Reshaping a nanobody against a Geminicoccus nucleotidyltransferase

The binder covers a surface where helices meet a stretch of strands and loops, mixing hydrophobic side chains, exposed backbone and charges. The target is a nucleotidyltransferase family protein from Geminicoccus. Every structure and outcome here is a computer prediction, not a measurement.

Target sequence: MHPFIEAKLPEIKGLCRRYGVARLELFGSGARDDFDPGRSDVDLLVEFGISPAGMALTERHFGLLSELEACLGCRVDLIARRAIRNRRFLPAIQADLHCLHEAPGHNKLLTPDG

Starting nanobody: QVQLVESGGGSVQAGGSLRLSCAASGNIDELAQMGWFRQGPGKEREGVASIITRRGNTYYTDSVKGRFTISQDNAKNTIYLQMNSLKPEDTAMYFCAGGLSTIRNFGIEGLYNYWGRGTQVTVSS

Backbone model:
């Protein structure tokens, strides 16, 4: 994870809590050494959890997107985990994935290997 | 669930113009990005143009820049593709697609959940 992104983690985590994000993961150049804060986009994979106050998914998506761009000062690609249908997409980025936020209890359904 | 219905395809001479429409219905509040893909004979399907619905940002593949324009009419939940200066290599089945993500690399098919049936565009020399 590039130090520029790491320096913003506290703010990113606050935004994740506000929009009910269950998991936010970084991939692409921001997860690698070739990230350039002046030129690169930040690529994020989002999984939403319980909706805060009944907010619609697109309201959460665009609200989170806007605040992440303001926080990072970069353009952000925000990919919804639930929308991925291409079986090759996740394996192609798996080596680059870095978890920026995970809500309490989100991962316990994945832990028992059952 | 979202349904996407394309219209406006047809045959035209090289140098001509066509306007494609894609009407969206159903749970359209889910859509964050819409776009057009095309598949020519014997070719893989490729992204052509996209628009981020709530922001209006547009993206184009290089081969259509300056010739094609994507736009939207939010009141009708419809996107359009204005195709000018058409070339025989633009001959393809054109598909409307809708996705829940916002990405600049709009040509990744696996990020789109909803697809129209396609409309044929044929450009003769």
């Amino acid at each position: 994870m590039h130090p520029f992104i790491e320096a913003k983690l506290p703010e990113i985590k606050g935004l994740c809590r506000r929009y009910g994000v269950a998991r936010l993961e970084l991939f692409g150049s921001g997860a690698r050494d070739d990230f350039d804060p002046g030129r690169s986009d930040v690529d994020l994979l989002v999984e939403f959890g319980i909706s805060p106050a009944g907010m619609a998914l697109t309201e959460r998506h665009f609200g989170l997107l806007s605040e992440l761009e303001a926080c990072l000062g970069c353009r952000v690609d925000l990919i919804a985990r639930r929308a991925i249908r291409n079986r090759r997409f996740l394996p192609a980025i798996q080596a680059d994935l870095h978890c920026l936020h995970e809500a309490p209890g989100h991962n316990k359904l994945l832990t028992p290997d059952g | 669930q979202v349904q996407l219905v394309e219209s406006g395809g047809g045959s035209v001479q090289a140098g001509g113009s066509l306007r494609l429409s894609c009407a969206a219905s159903g749970n359209i509040d889910e859509l964050a990005q819409m776009g057009w893909f095309r598949q020519g004979p014997g070719k893989e399907r490729e992204g052509v143009a996209s628009i981020i619905t709530r922001r209006g940002n547009t993206y184009y593949t290089d081969s259509v820049k300056g010739r094609f324009t994507i736009s939207q009419d939010n009141a009708k939940n419809t996107i359009y593709l204005q195709m000018n200066s058409l070339k025989p290599e633009d001959t393809a089945m054109y598909f409307c697609a809708g996705g829940l993500s916002t990405i600049r690399n709009f040509g990744i098919e696996g990020l789109y959940n909803y697809w129209g049936r396609g409309t044929q565009v044929t450009v003769s020399s």

Numbering runs sequentially along each chain, without an antibody scheme. Each step makes its swaps in the baseline, the best nanobody so far.

Q: What happens with tyrosine in place of Arg54, phenylalanine in place of Thr102 and tryptophan in place of Asn113?

A: The design ranks far worse, with no reliable pose. In CDR3, Thr102 hydrogen-bonds to the target's His61, packs against Phe62 and Leu65, and pairs backbones with Leu78. Phenylalanine lacks the hydroxyl and may crowd this site, though either other swap could contribute.

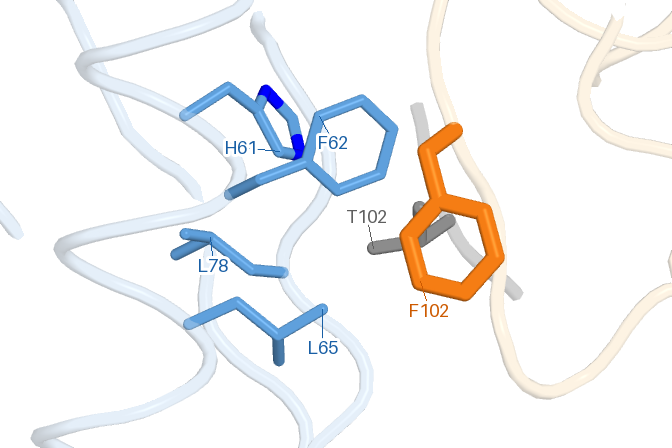
Phenylalanine (orange, new) in place of Thr102 (gray, old), with the target's His61, Phe62, Leu65 and Leu78 (blue). Dashes in these pictures mark polar contacts in a single prediction; the text counts only contacts that most of the models share.

Q: How about phenylalanine in place of Leu100, arginine in place of Ser101 and alanine in place of Gly110?

A: The modelled interface deteriorates sharply, leaving the pose uncertain. In the baseline, Leu100 rests on the target's Ala83, while Ser101 touches Ile79 and hydrogen-bonds to Ala80's backbone. Two larger neighbors may not fit there.

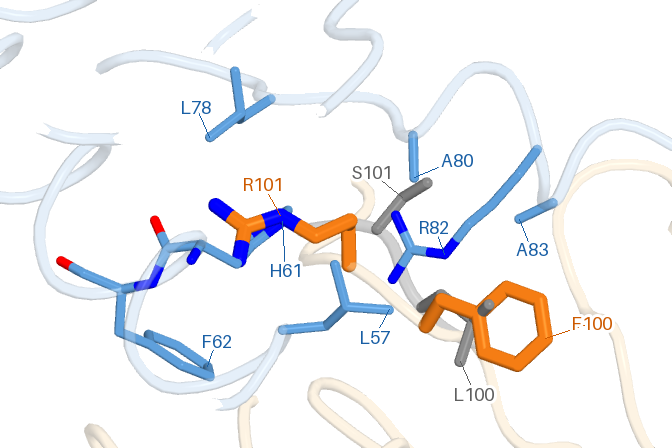
Arginine at 101 and phenylalanine at 100, overlaid on the baseline pose near target Leu78, Ala80 and Ala83.

Q: And tyrosine in place of Arg54, alanine in place of Thr102 and asparagine in place of Gly110?

A: The predicted effect is strongly negative, and no dependable pose emerges. Alanine cannot make threonine's hydrogen bond to the target's His61 and offers less packing surface, but the three swaps cannot be separated.

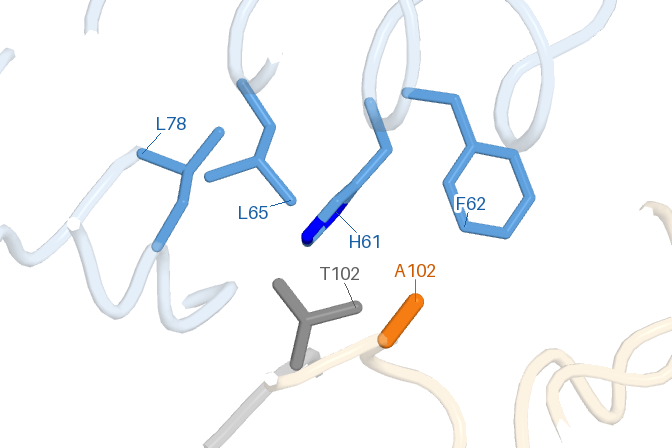
Alanine in place of Thr102, with target His61, Phe62, Leu65 and Leu78.

Q: What of asparagine in place of Glu30, serine in place of Thr102 and glutamate in place of Arg104?

A: This is predicted to diminish binding greatly, and the binder's placement becomes unclear. Arg104 forms a salt bridge with the target's Asp41, which glutamate would probably repel. Serine keeps threonine's hydroxyl but lacks its methyl group.

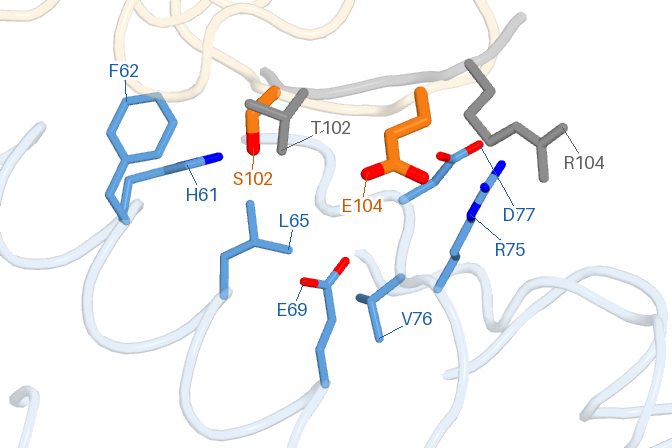
Serine at 102 and glutamate at 104, overlaid on the baseline pose near target His61, Arg75 and Asp77.

Q: Suppose we put threonine in place of Ile52, asparagine in place of Leu100 and aspartate in place of Asn113?

A: The variant ranks much worse and has no trustworthy pose. Ile52 packs on the target's Phe62, and both Leu100 and Asn113 touch Ala83. More polar side chains plausibly suit these nonpolar partners poorly.

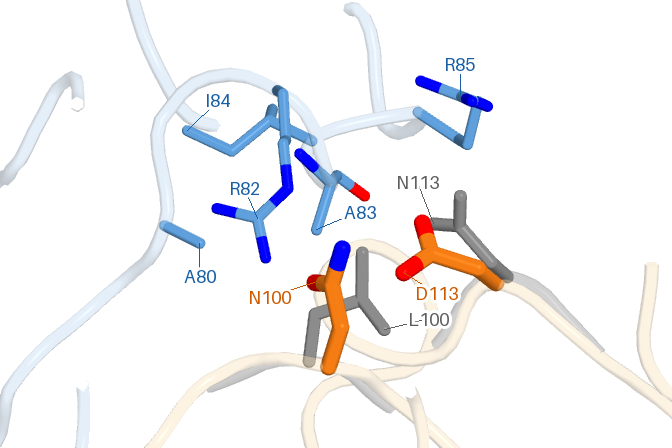
Aspartate at 113 and asparagine at 100, overlaid on the baseline pose near target Ala83 and Arg85.

Q: What follows from phenylalanine in place of Ile52 and leucine in place of Asn113?

A: The modelled interface improves, and both swaps enter the baseline. The partners stay the same: the target's Phe62 for position 52 in CDR2, and Ala83 and Arg85 for 113 in CDR3. An aromatic ring and a greasier side chain may simply cover them better. Meanwhile the binder's Asp29 trades a hydrogen bond to the target's Thr58 for one to Leu57's backbone, and gains packing on Ala56 and Leu57.

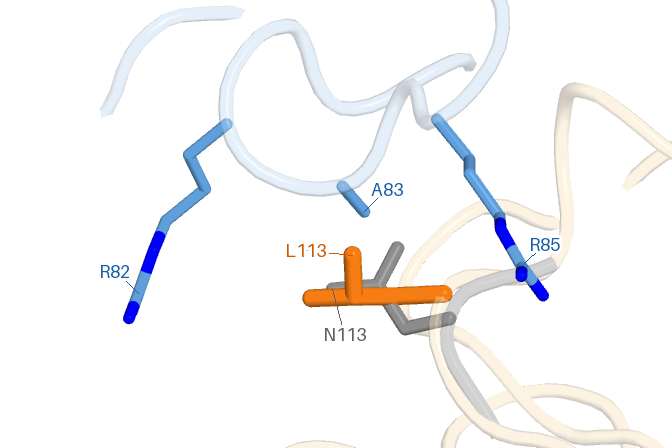
Leucine in place of Asn113, with target Arg82, Ala83 and Arg85.

Q: What do we get from tyrosine in place of Arg55, alanine in place of Ser101 and glutamate in place of Gly110?

A: The trio is predicted to boost binding and is carried forward. Tyr55 gives up arginine's salt bridge to the target's Glu69, but hydrogen-bonds to Phe62's backbone and packs on Phe62 and Ser66. Ala101 keeps the target's Ile79 and loses the bond to Ala80, whose backbone now pairs with the binder's Leu100. Glu110 retains backbone pairing with the target's Arg85 and packs on Asn86 instead of pairing with it. No swap can claim the gain alone.

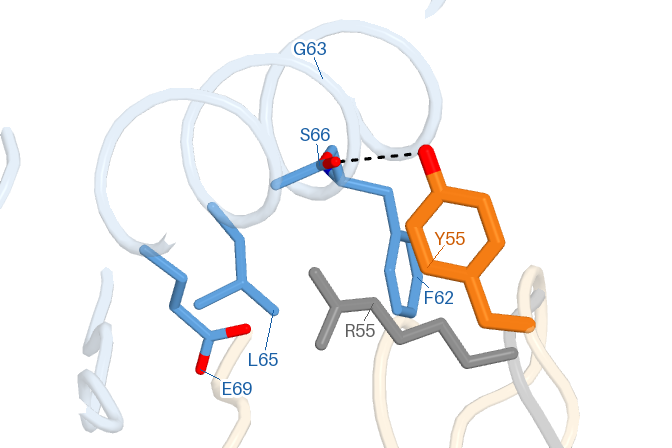
Tyrosine in place of Arg55, with target Phe62, Ser66 and Glu69.

Q: How does the design fare with glycine in place of Arg54, phenylalanine in place of Ile103 and serine in place of Gly107?

A: It ranks better and becomes the baseline. Gly54 sheds arginine's hydrogen bond to the target's Thr58 and only grazes Phe62. Phe103 keeps the target's Asp77 but loses Ile79, and position 107 makes no lasting contact before or after. The binder's Leu100 newly reaches the target's Phe48, which may help, but the contacts do not clearly explain the gain.

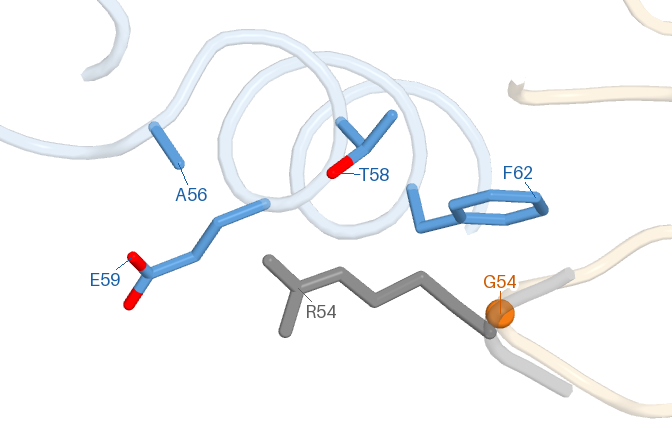
Glycine in place of Arg54, with target Thr58, Glu59 and Phe62.

Q: What about valine in place of Asp29, glutamine in place of Glu30 and tryptophan in place of Thr53?

A: The predicted effect is heavily negative, with the pose unresolved. In CDR1, Asp29 now hydrogen-bonds to the target's Leu57 and Thr58, and Glu30 forms a salt bridge with Arg82. Valine has no polar side chain and glutamine no charge, so both anchors probably suffer.

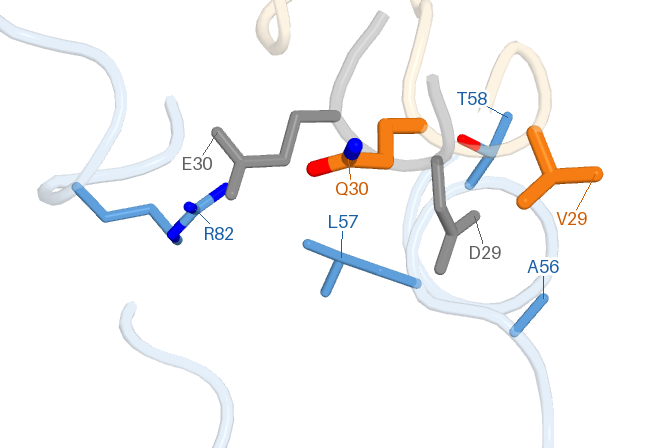
Valine at 29 and glutamine at 30, with target Leu57, Thr58 and Arg82.

Q: And methionine in place of both Asp29 and Tyr55?

A: The modelled interface deteriorates badly, and no convincing pose remains. Methionine can supply neither aspartate's hydrogen bonds around the target's Thr58 nor tyrosine's to the Phe62 backbone. Either loss could matter.

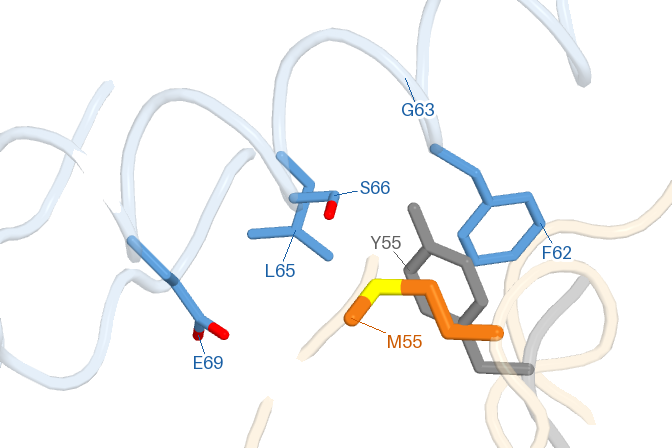
Methionine in place of Tyr55, with target Phe62, Leu65 and Ser66.

Q: What comes of alanine in place of Leu31, phenylalanine in place of Tyr55 and methionine in place of Phe103?

A: The design ranks far worse, without a settled pose. Phenylalanine keeps Tyr55's ring but drops the hydroxyl, suggesting that the bond to the target's Phe62 matters. However, the ring lying on the target's Asp77 also goes, and Leu31, which hardly meets the target, might support its own loop.

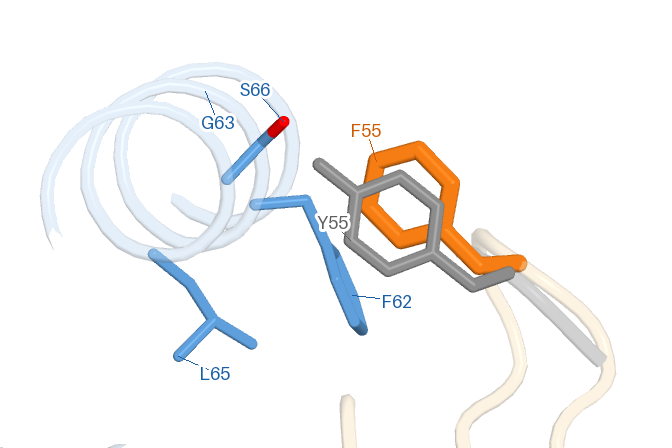
Phenylalanine in place of Tyr55, overlaid on the baseline pose near target Phe62, Leu65 and Ser66.

Q: What happens with serine in place of Thr102 and glutamine in place of Glu110?

A: Predicted binding diminishes steeply, and the pose is in doubt. Threonine's methyl may be needed against the target's Phe62 and Leu65, or glutamate's charge may help near Arg85, although no salt bridge appears there.

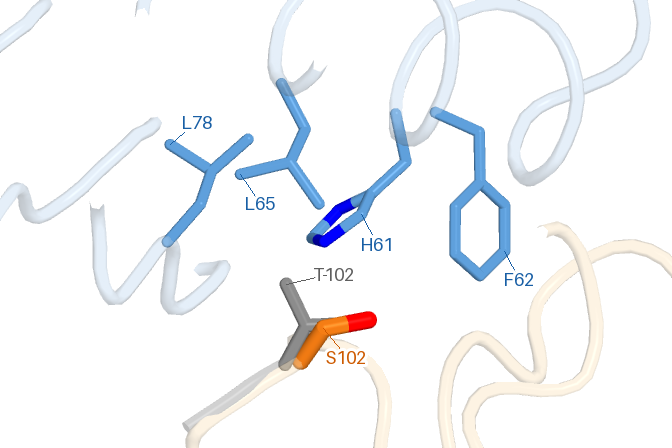
Serine in place of Thr102, overlaid on the baseline pose near target His61, Phe62, Leu65 and Leu78.

Q: How about histidine in place of Asp29, aspartate in place of Gly54 and proline in place of Glu110?

A: The effect is predicted to be very negative, with no firm placement. Proline lacks a backbone NH and could break the pairing with the target's Arg85, while histidine may fit poorly where aspartate meets Leu57 and Thr58.

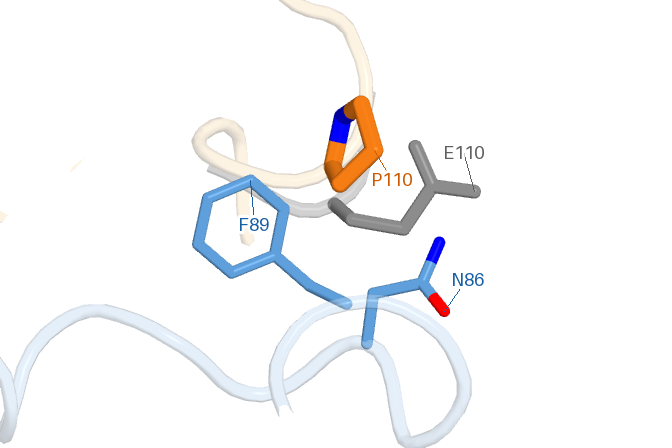
Proline in place of Glu110, with target Asn86 and Phe89.

Q: Suppose we put arginine in place of Glu30 and lysine in place of Arg104?

A: The variant ranks much worse and cannot be placed reliably. Arginine at 30 would face the target's Arg82, probably turning attraction into repulsion. Lysine keeps its charge for the target's Asp41 but has shorter reach than arginine.

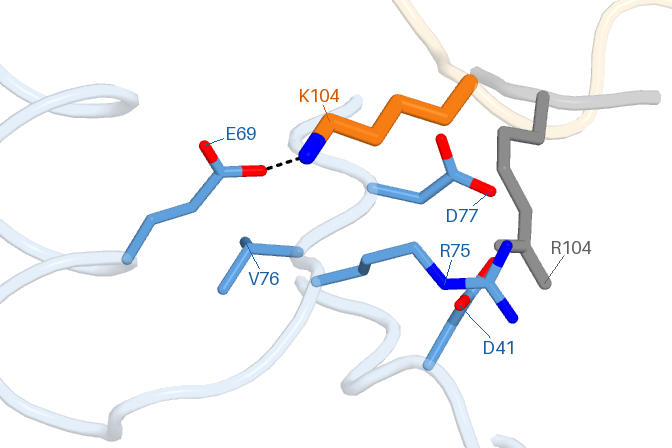
Lysine in place of Arg104, with target Asp41, Arg75 and Asp77.

Q: What of isoleucine in place of Leu31, serine in place of Phe52 and isoleucine in place of Ala101?

A: The modelled interface deteriorates severely, giving no credible pose. Serine removes the ring that packs on the target's Phe62, and isoleucine may be too bulky where alanine meets Ile79.

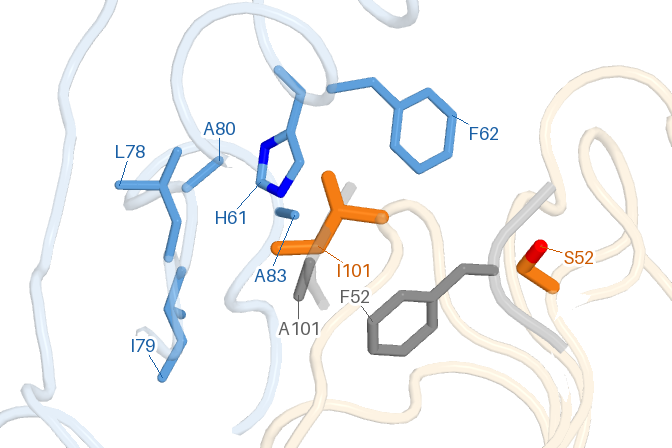
Isoleucine at 101 and serine at 52, with target Phe62, Ile79 and Ala80.

Q: And methionine in place of Glu30, methionine in place of Leu100 and valine in place of Thr102?

A: Binding is predicted to diminish drastically, with the pose undetermined. Leu100 now nestles among the target's Phe48, Leu57, His61, Ala80 and Arg82, a fit methionine may not match. Valine mimics threonine's shape without its hydroxyl, and Glu30's salt bridge is forfeited too.

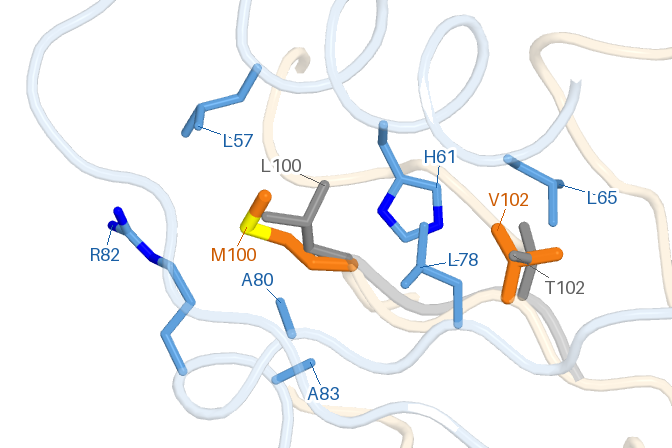
Methionine at 100 and valine at 102, overlaid on the baseline pose near target Leu57, His61 and Ala80.

The best design is the baseline from step eight, carrying Phe52, Gly54, Tyr55, Ala101, Phe103, Ser107, Glu110 and Leu113. It ranks far better than the start, and its modelled interface is confident.

Final nanobody: QVQLVESGGGSVQAGGSLRLSCAASGNIDELAQMGWFRQGPGKEREGVASIFTGYGNTYYTDSVKGRFTISQDNAKNTIYLQMNSLKPEDTAMYFCAGGLATFRNFSIEELYLYWGRGTQVTVSS

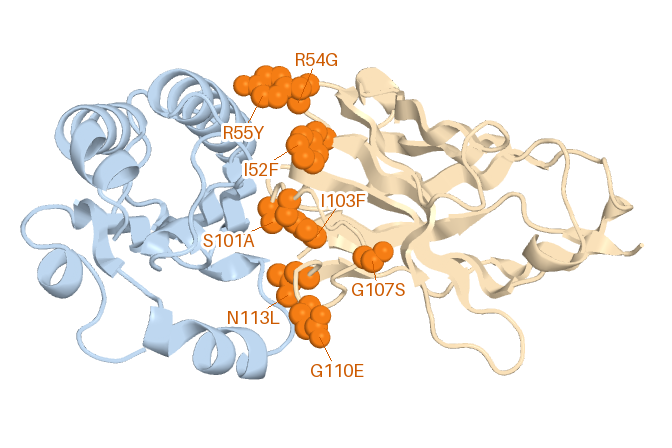
The final complex, target pale blue and binder pale orange, with changed side chains as orange spheres.

So what does this target want? Since swaps always come in groups, each preference is an inference. The predictions favor a CDR3 that pairs with the target's backbone, with leucine at 100 in a largely hydrophobic pocket, a small residue at 101, and threonine at 102 offering both hydroxyl and methyl. They favor Phe52 and Tyr55 around the target's Phe62, Phe103 over its Asp77, and the nonpolar Leu111 and Leu113 against its Phe89 and Ala83 respectively. The binder's preferred polar anchors are Asp29 at the target's Leu57 and Thr58, Glu30 opposite Arg82, and Arg104 opposite Asp41. The predictions argue against reversing those charges, adding bulk at 101, putting proline at 110, making positions 52 and 100 polar, or replacing Thr102, even with a close relative.